The target is a VOC domain-containing protein from Paenibacillus, possibly a single domain of it, and its site is a surface of helices and neighbouring loops. The binder is a nanobody. All structures and binding effects described here are computed predictions, not experimental findings.

Target sequence: MMNEKEATLIKPELGGYFLYVRDLKKAIQMYCSLFEFPVKEEEVLFGHLYFMPNGIIIDSNDMEGRPIPEWLPVSLKLSTTDINTAFNYVQELGFNIVYGIDRSPIVSWFLFKDPDGNTLMMCEDHK

Starting nanobody: DVQLQASGGGSVQAGGSLRLSCVASQNIDSFRVMGWYRQVPGSQRERVALILKYGTQYAGSVEGRFTISRDNAKNSIYLQMNNLKPEDSAVYYCRAFRKTAYWGQGTQVTVSS

Folding the sequences together gives this model.
């Protein structure tokens, strides 16, 4: 059996995902609320980076003052066990719906965006 | 069936303080979001303050002056409003969210110059 420390040159796992935002404090509050993570003390690095427990990296580097784009492709797919509650919940938190719930026997999903125009998909798999 | 009963509105002069209360008919531990909204005639309700599992959020116009808090033992949330301005005059509504949203009856806040 091979040693567990033998790995490919590039690890076949994501190291993290950069989510670019203009207002770092507001984005940290919104996304920590979305995932129900506590905002643990100021863990901002270099004045613009915040690492979330789920691998999302909120980053405001070079974003201040940039215009919000009219459209961006979906950049992240999130999962829920209750699409209807999630649909209402993201709106409670200040996200905007881009595309309402599409329902099928195997999957239900919707699209929403944050104040920076980042577009996310929320998905419920129905086995 | 969640019932929310808001109270504590009234008239004050600018610079004064008021404390709003909202009592829920059910255990508020189960709500993901509770908060306060306000409305002036002819406008949509606007968010004032939210209290969530791990934090609070405020509208920019009230940040530093208003404080939302929760008392789970009394099934209540509160809005402490300090340094009130005439533009804070509105009907204030309590809102709670679990799977859907529930609204309380409004309580009038009037701030005179």
């Amino acid at each position: 059996m091979m040693n567990e420390k033998e790995a490919t040159l590039i690890k076949p796992e994501l190291g993290g995902y950069f989510l670019y935002v203009r207002d770092l404090k507001k984005a940290i509050q919104m996304y920590c609320s979305l995932f129900e993570f506590p905002v643990k003390e100021e863990e901002v690095l270099f004045g613009h980076l915040y690492f979330m427990p789920n691998g999302i990296i909120i980053d405001s580097n070079d974003m201040e003052g940039r215009p919000i784009p009219e459209w961006l492709p979906v950049s992240l797919k999130l999962s829920t066990t209750d699409i209807n509650t999630a649909f209402n919940y993201v709106q409670e938190l200040g996200f905007n719906i881009v595309y309402g719930i599409d329902r099928s026997p195997i999957v239900s999903w919707f699209l929403f965006k944050d104040p920076d125009g980042n577009t996310l998909m929320m998905c419920e798999d129905h086995k | 069936d969640v019932q929310l009963q808001a109270s504590g509105g009234g008239s004050v002069q600018a610079g004064g303080s008021l404390r709003l209360s909202c009592v829920a008919s059910q255990n508020i531990d189960s709500f993901r979001v509770m908060g306060w909204y306000r409305q002036v005639p002819g406008s949509q309700r606007e968010r004032v303050a939210l209290i969530l599992k791990y934090g609070t959020q405020y509208a920019g116009s009230v940040e530093g002056r208003f404080t939302i808090s929760r008392d789970n033992a009394k099934n209540s949330i509160y809005l402490q409003m300090n340094n009130l301005k005439p533009e804070d005059s509105a009907v204030y509504y309590c809102r709670a969210f679990r799977k859907t949203a529930y609204w309380g009856q409004g309580t009038q806040v009037t701030v005179s110059s």

Residues are numbered sequentially along each chain, not by an antibody scheme. Each mutant changes the current lead, the best nanobody so far.

## Mutant 1

The changes are Q to F at position 57 in CDR2 and F to L at position 97 in CDR3. Q57 grazes target Q29, M30, S33 and L93, while F97 rests against target T85, N88, Y89 and E92. Is this mutant predicted to bind less well than the starting design?

Yes, less well. It cannot be placed reliably on the target, so contacts do not explain the loss.

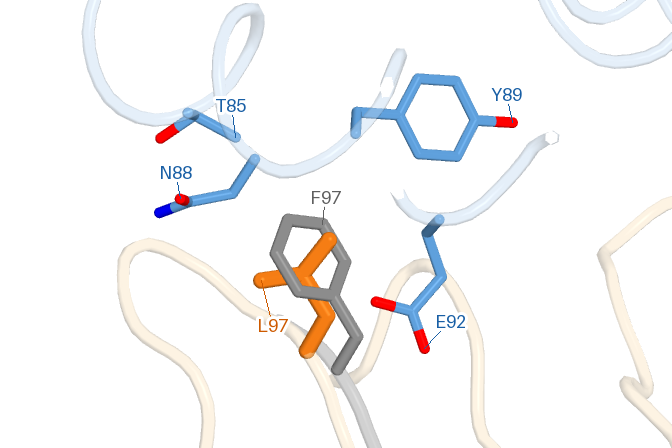
F (gray) to L (orange) at position 97, with target T85, N88, Y89 and E92 in blue. The close-ups each come from a single predicted structure, whose polar contacts are dashed; the description keeps to bonds found in a majority of the models.

## Mutant 2

Is F to Y at position 97, which adds a hydroxyl to the ring lying against target T85, N88, Y89 and E92, predicted to be deleterious?

Yes, severely, and no dependable pose emerges. The hydroxyl may be hard to accommodate against this helix.

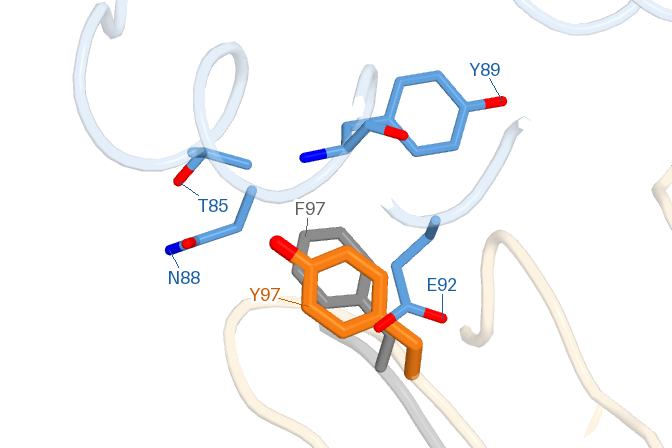
F to Y at position 97, beside target T85, N88, Y89 and E92.

## Mutant 3

G55 in CDR2 has no lasting target contact. Does G to N at position 55 compromise predicted binding?

No, it's an improvement, and this becomes the current lead. N55 hydrogen-bonds to the backbone of target F37 and V39. Its amide probably anchors that loop, outweighing the lost salt bridge between binder K99 and target D82.

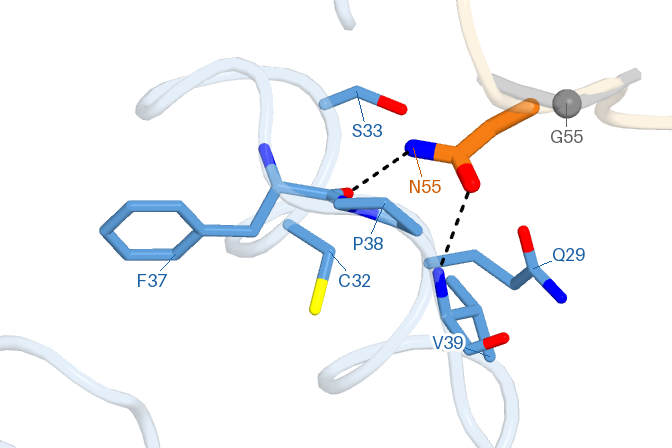
G to N at position 55, near target S33, F37, P38 and V39.

## Mutant 4

N to G at position 55 comes with R to K at position 98 in CDR3. N55 bonds to the backbone of target F37 and V39, and R98 brushes target T85. Is modelled binding worse than the current lead's?

Yes, worse. G55 loses the backbone bonds, the likely cause, since K98 brushes T85 much as before. Binder K99 regains target D82 and T85 without making up the difference.

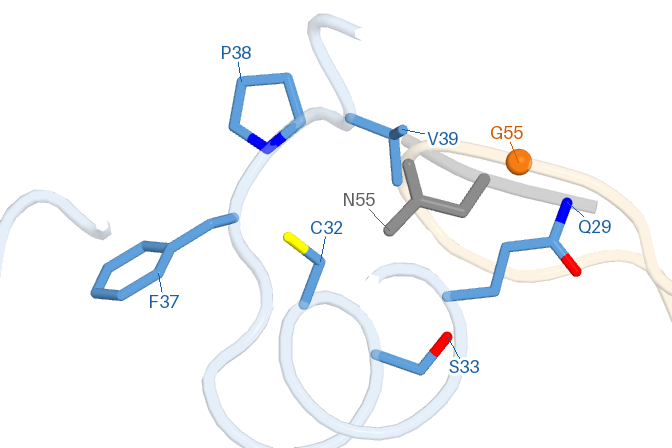
N to G at position 55, near target S33, F37, P38 and V39.

## Mutant 5

L52 in CDR2 sits against target S33, and R95 in CDR3 forms a salt bridge with target E92. With L to I at position 52 and R to K at position 95, is the nanobody expected to bind less well?

Yes, far less well. I52 shifts to target L93, K95 keeps the salt bridge, and binder K99 pairs with target D82. These contacts do not explain so large a drop.

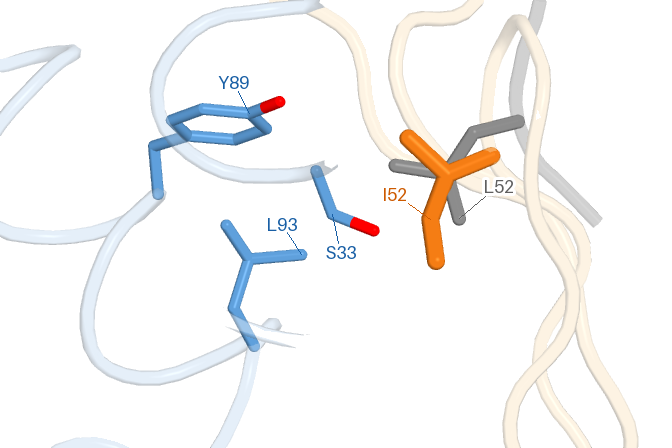
L to I at position 52, among target S33, Y89 and L93.

## Mutant 6

In the current lead, Q57 hydrogen-bonds to target S33 and the backbone of target Q29, while F97 covers target T85, N88, Y89 and E92. Are Q to R at position 57 and F to R at position 97 deleterious to computed binding?

Yes, strongly. R57 bonds to the backbone of target L93. R97 forms a salt bridge with E92 but leaves T85 and Y89. Binder E63 and K99 also lose their links to target K25 and N88, respectively. The new polar contacts probably cannot repay these losses.

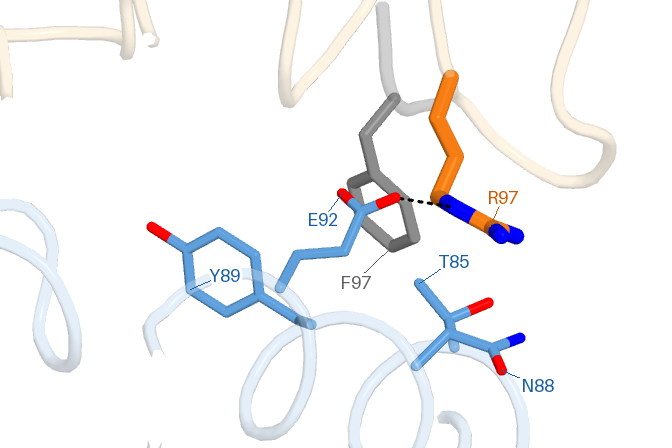
F to R at position 97, beside target T85, N88, Y89 and E92.

## Mutant 7

R32 in CDR1 forms a salt bridge with target E36 and leans on target Y89, which binder F97 also touches. Do R to I at position 32 and F to Y at position 97 compromise predicted binding?

Yes, greatly, and the pose is uncertain. Isoleucine cannot form the salt bridge, but Y97 is already damaging alone, so the share due to I32 is unknown.

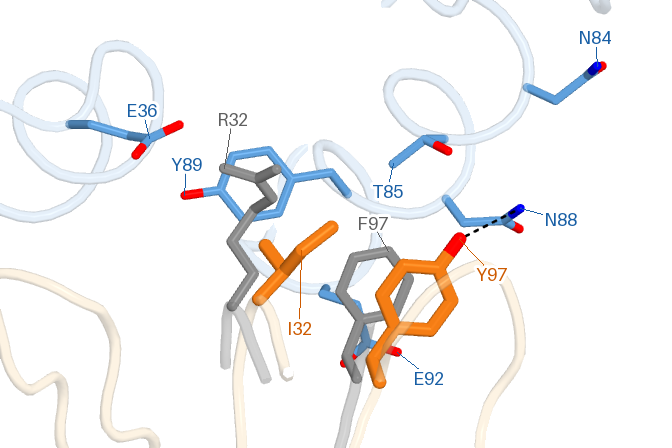
R to I at position 32 and F to Y at position 97, with target E36, T85, Y89 and E92.

## Mutant 8

R to G at position 32 removes the side chain that meets target E36 and Y89. Is this mutant predicted to be worse at binding?

Yes, far worse. G32 makes no stable contact, although binder L52 now reaches target L93 and binder N55 bonds to target S33. This lone change suggests that arginine's charge and long stem matter, though glycine may also loosen the loop.

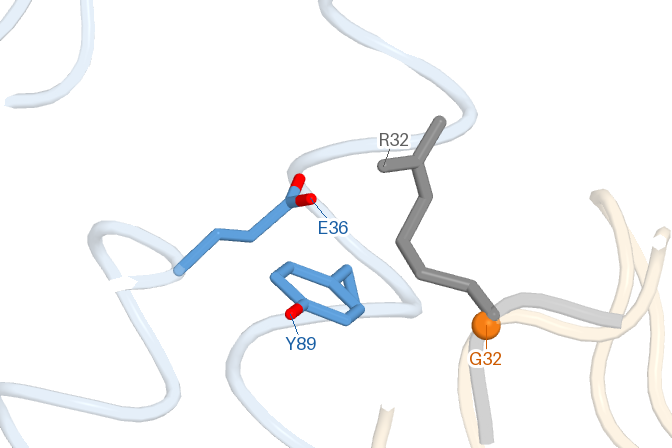
R to G at position 32, next to target E36 and Y89.

## Mutant 9

Y54 in CDR2 lies on target E36, F37 and P38, and R95 pairs with target E92. After Y to R at position 54 and R to Y at position 95, is the nanobody expected to bind less well?

Yes, less well. R54 covers the same loop residues, while Y95 touches and hydrogen-bonds to E92. Losing the charge pair may contribute, as may the lost bond from binder N55 to target V39.

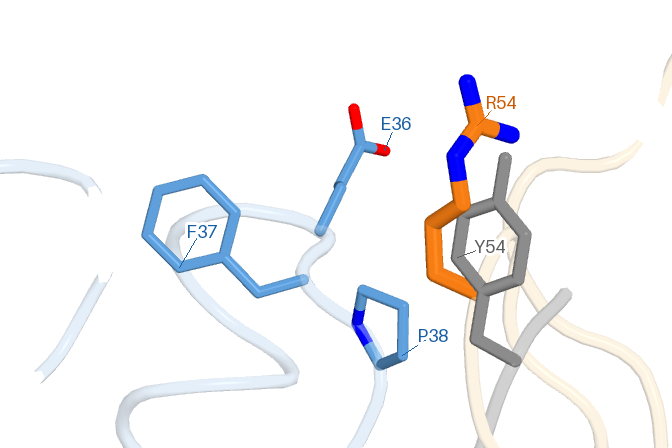
Y to R at position 54, against target E36, F37 and P38.

## Mutant 10

L52 touches target S33, and F97 touches target T85, N88, Y89 and E92. Are L to G at position 52 and F to Y at position 97 deleterious to modelled binding?

Yes, highly. G52 loses contact, while Y97 keeps the ring's partners and bonds to the T85 backbone. Some contacts form elsewhere, but binder N55 and K99 lose their bonds to target V39 and N88, respectively. Fitting the hydroxyl or removing the leucine may shift the interface unfavorably.

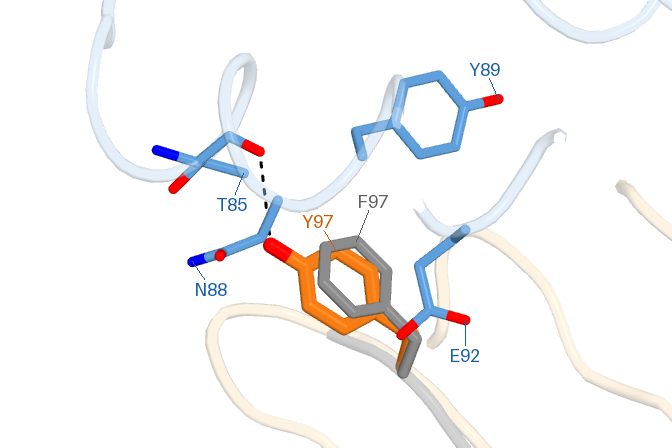
F to Y at position 97, with target T85, N88, Y89 and E92.

## Mutant 11

F97 lies along the target helix bearing N88, and K99 in CDR3 makes a backbone hydrogen bond with that residue. Do F to Y at position 97 and K to Y at position 99 compromise computed binding?

Yes, badly, leaving no trustworthy pose to inspect. This fits the other Y97 mutants and says little about Y99.

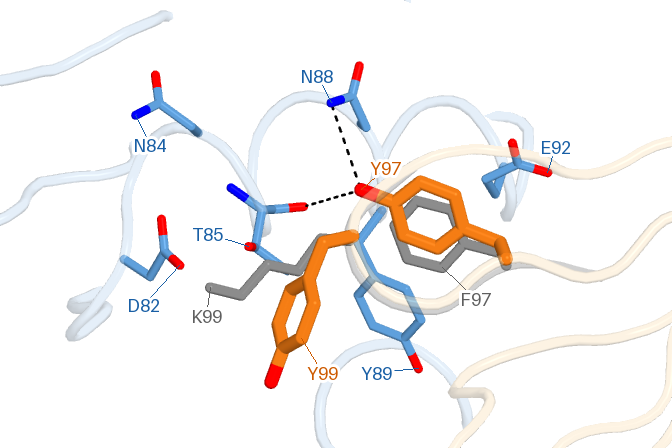
F to Y at position 97 and K to Y at position 99, near target D82, T85, N88 and Y89.

## Mutant 12

R32 engages target E36 and Y89, and N55 holds the backbone of target F37 and V39. With R to L at position 32 and N to L at position 55, is predicted binding worse?

Yes, much worse. The placement is unreliable, but a plausible reason is that leucine's side chain offers neither a charge nor hydrogen bonds.

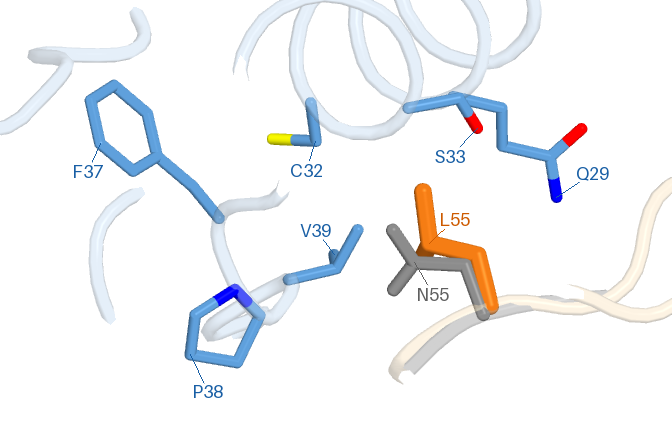
N to L at position 55, near target S33, F37, P38 and V39.

## Mutant 13

Q57 hydrogen-bonds to target Q29 and S33, and F97 rests on target T85, N88, Y89 and E92. With Q to L at position 57 and F to M at position 97, is the nanobody expected to bind less well?

No, it is predicted to bind better and becomes the current lead. L57 nestles against Q29, and M97 keeps N88, Y89 and E92. Binder Y37 gains a hydrogen bond to target E92, binder V33 moves from target Y89 to E92, and binder L52 reaches Y89. Flexible methionine may let its neighbours settle against the helix, though neither change is tested alone.

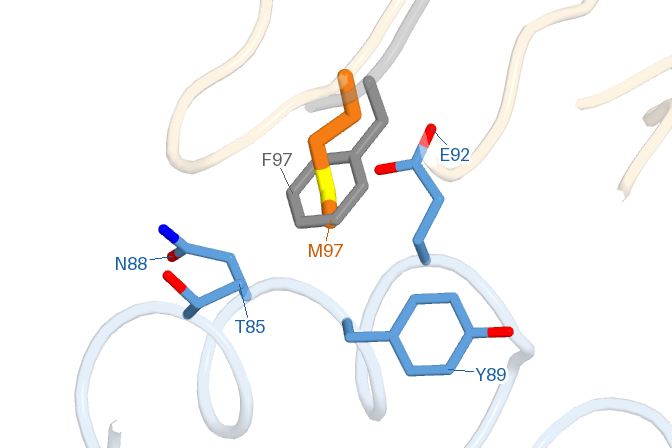
F to M at position 97, beside target T85, N88, Y89 and E92.

## Mutant 14

R32 meets target E36 and Y89, while Y54 covers target E36, F37 and P38. Are R to Y at position 32 and Y to N at position 54 predicted to be deleterious?

Yes, severely. Y32 touches target T85 and Y89 but forms no salt bridge. N54 bonds to the E36 backbone and keeps P38 but not F37, and binder M97 slips off target E92. The lost charge pair is a likely contributor, as in the other replacements of R32.

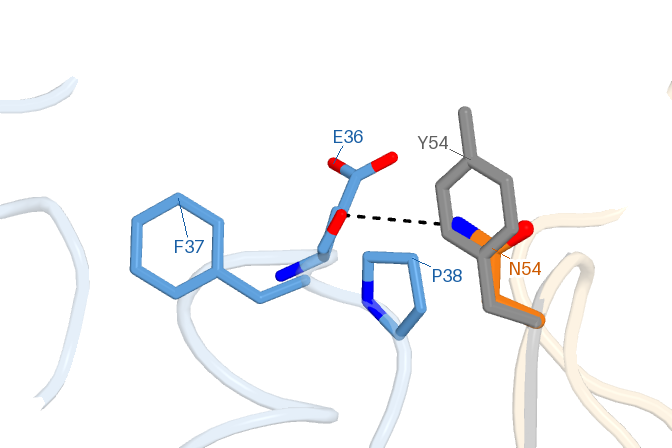
Y to N at position 54, against target E36, F37 and P38.

## Mutant 15

Y54 spans target E36, F37 and P38, and R95 both lies against and pairs with target E92. Do Y to L at position 54 and R to S at position 95 compromise modelled binding?

Yes, they do. L54 keeps F37 and P38 but not E36, and S95 has no lasting contact. Both smaller side chains probably leave an acidic target residue less well engaged.

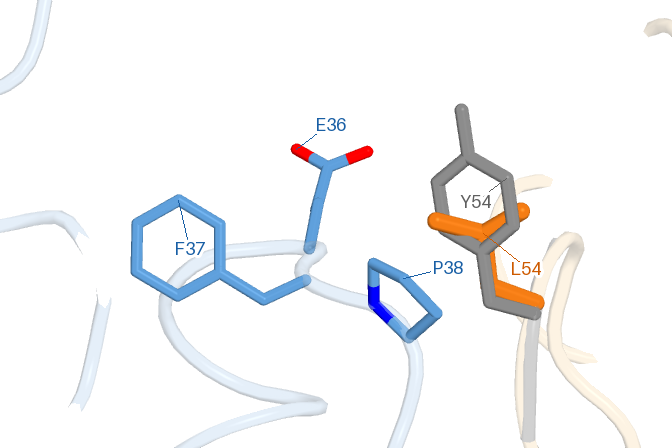
Y to L at position 54, against target E36, F37 and P38.

## Mutant 16

L57 touches target Q29, and A101 in CDR3 has no stable partner. With L to M at position 57 and A to P at position 101, is predicted binding worse than the current lead's?

No, it's better, and both changes are kept. M57 reaches target M30 as well as Q29, while P101 only skims target N88 and E92. Binder V33 regains target Y89, and binder K99 loses a salt bridge to target D82. Methionine's reach or proline's stiffening of the loop could explain the gain.

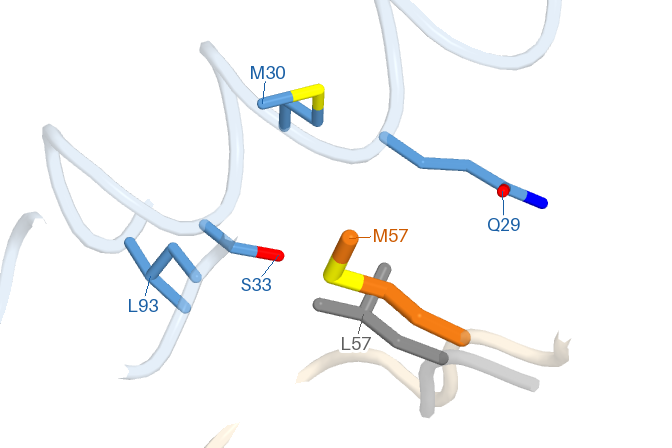
L to M at position 57, among target Q29, M30, S33 and L93.

## The resulting design

Mutant 16 is the best overall and is predicted to bind far better than the start. It carries G to N at position 55, Q to M at position 57, F to M at position 97 and A to P at position 101.

Final sequence: DVQLQASGGGSVQAGGSLRLSCVASQNIDSFRVMGWYRQVPGSQRERVALILKYNTMYAGSVEGRFTISRDNAKNSIYLQMNNLKPEDSAVYYCRAMRKTPYWGQGTQVTVSS

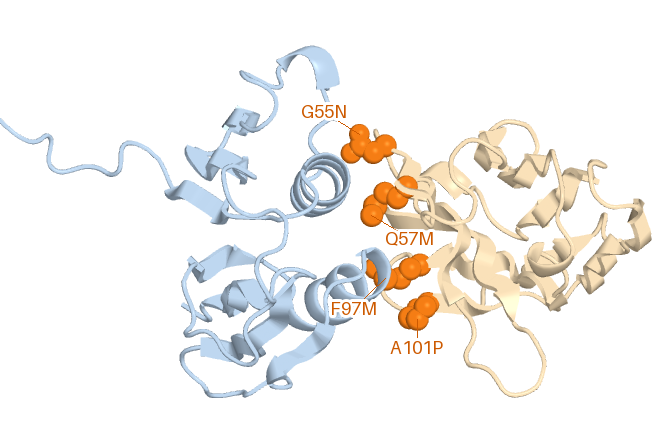
The final complex, with the target pale blue, the binder pale orange and side chains that differ from the start as orange spheres.

## What this target wants

The predictions favor arginines at binder positions 32 and 95, paired with target E36 and E92, with the clearer evidence for position 32. Along the target loop from E36 to V39, they favor an amide at binder position 55 to bond with the backbone and retain a broad tyrosine ring at 54. Against the helices, they favor nonpolar side chains: leucine at 52 and flexible methionines at 57 and 97. These choices, like tyrosine at 54 and proline at 101, rest on paired changes. The salt bridge from binder K99 to target D82 appears dispensable.

The predictions argue most clearly against tyrosine at 97, removing the arginine at 32 and giving up the amide at 55. Mutants with leucine or arginine at 97, or with replacements at 52, 54 or 95, also fare worse, though always alongside another change.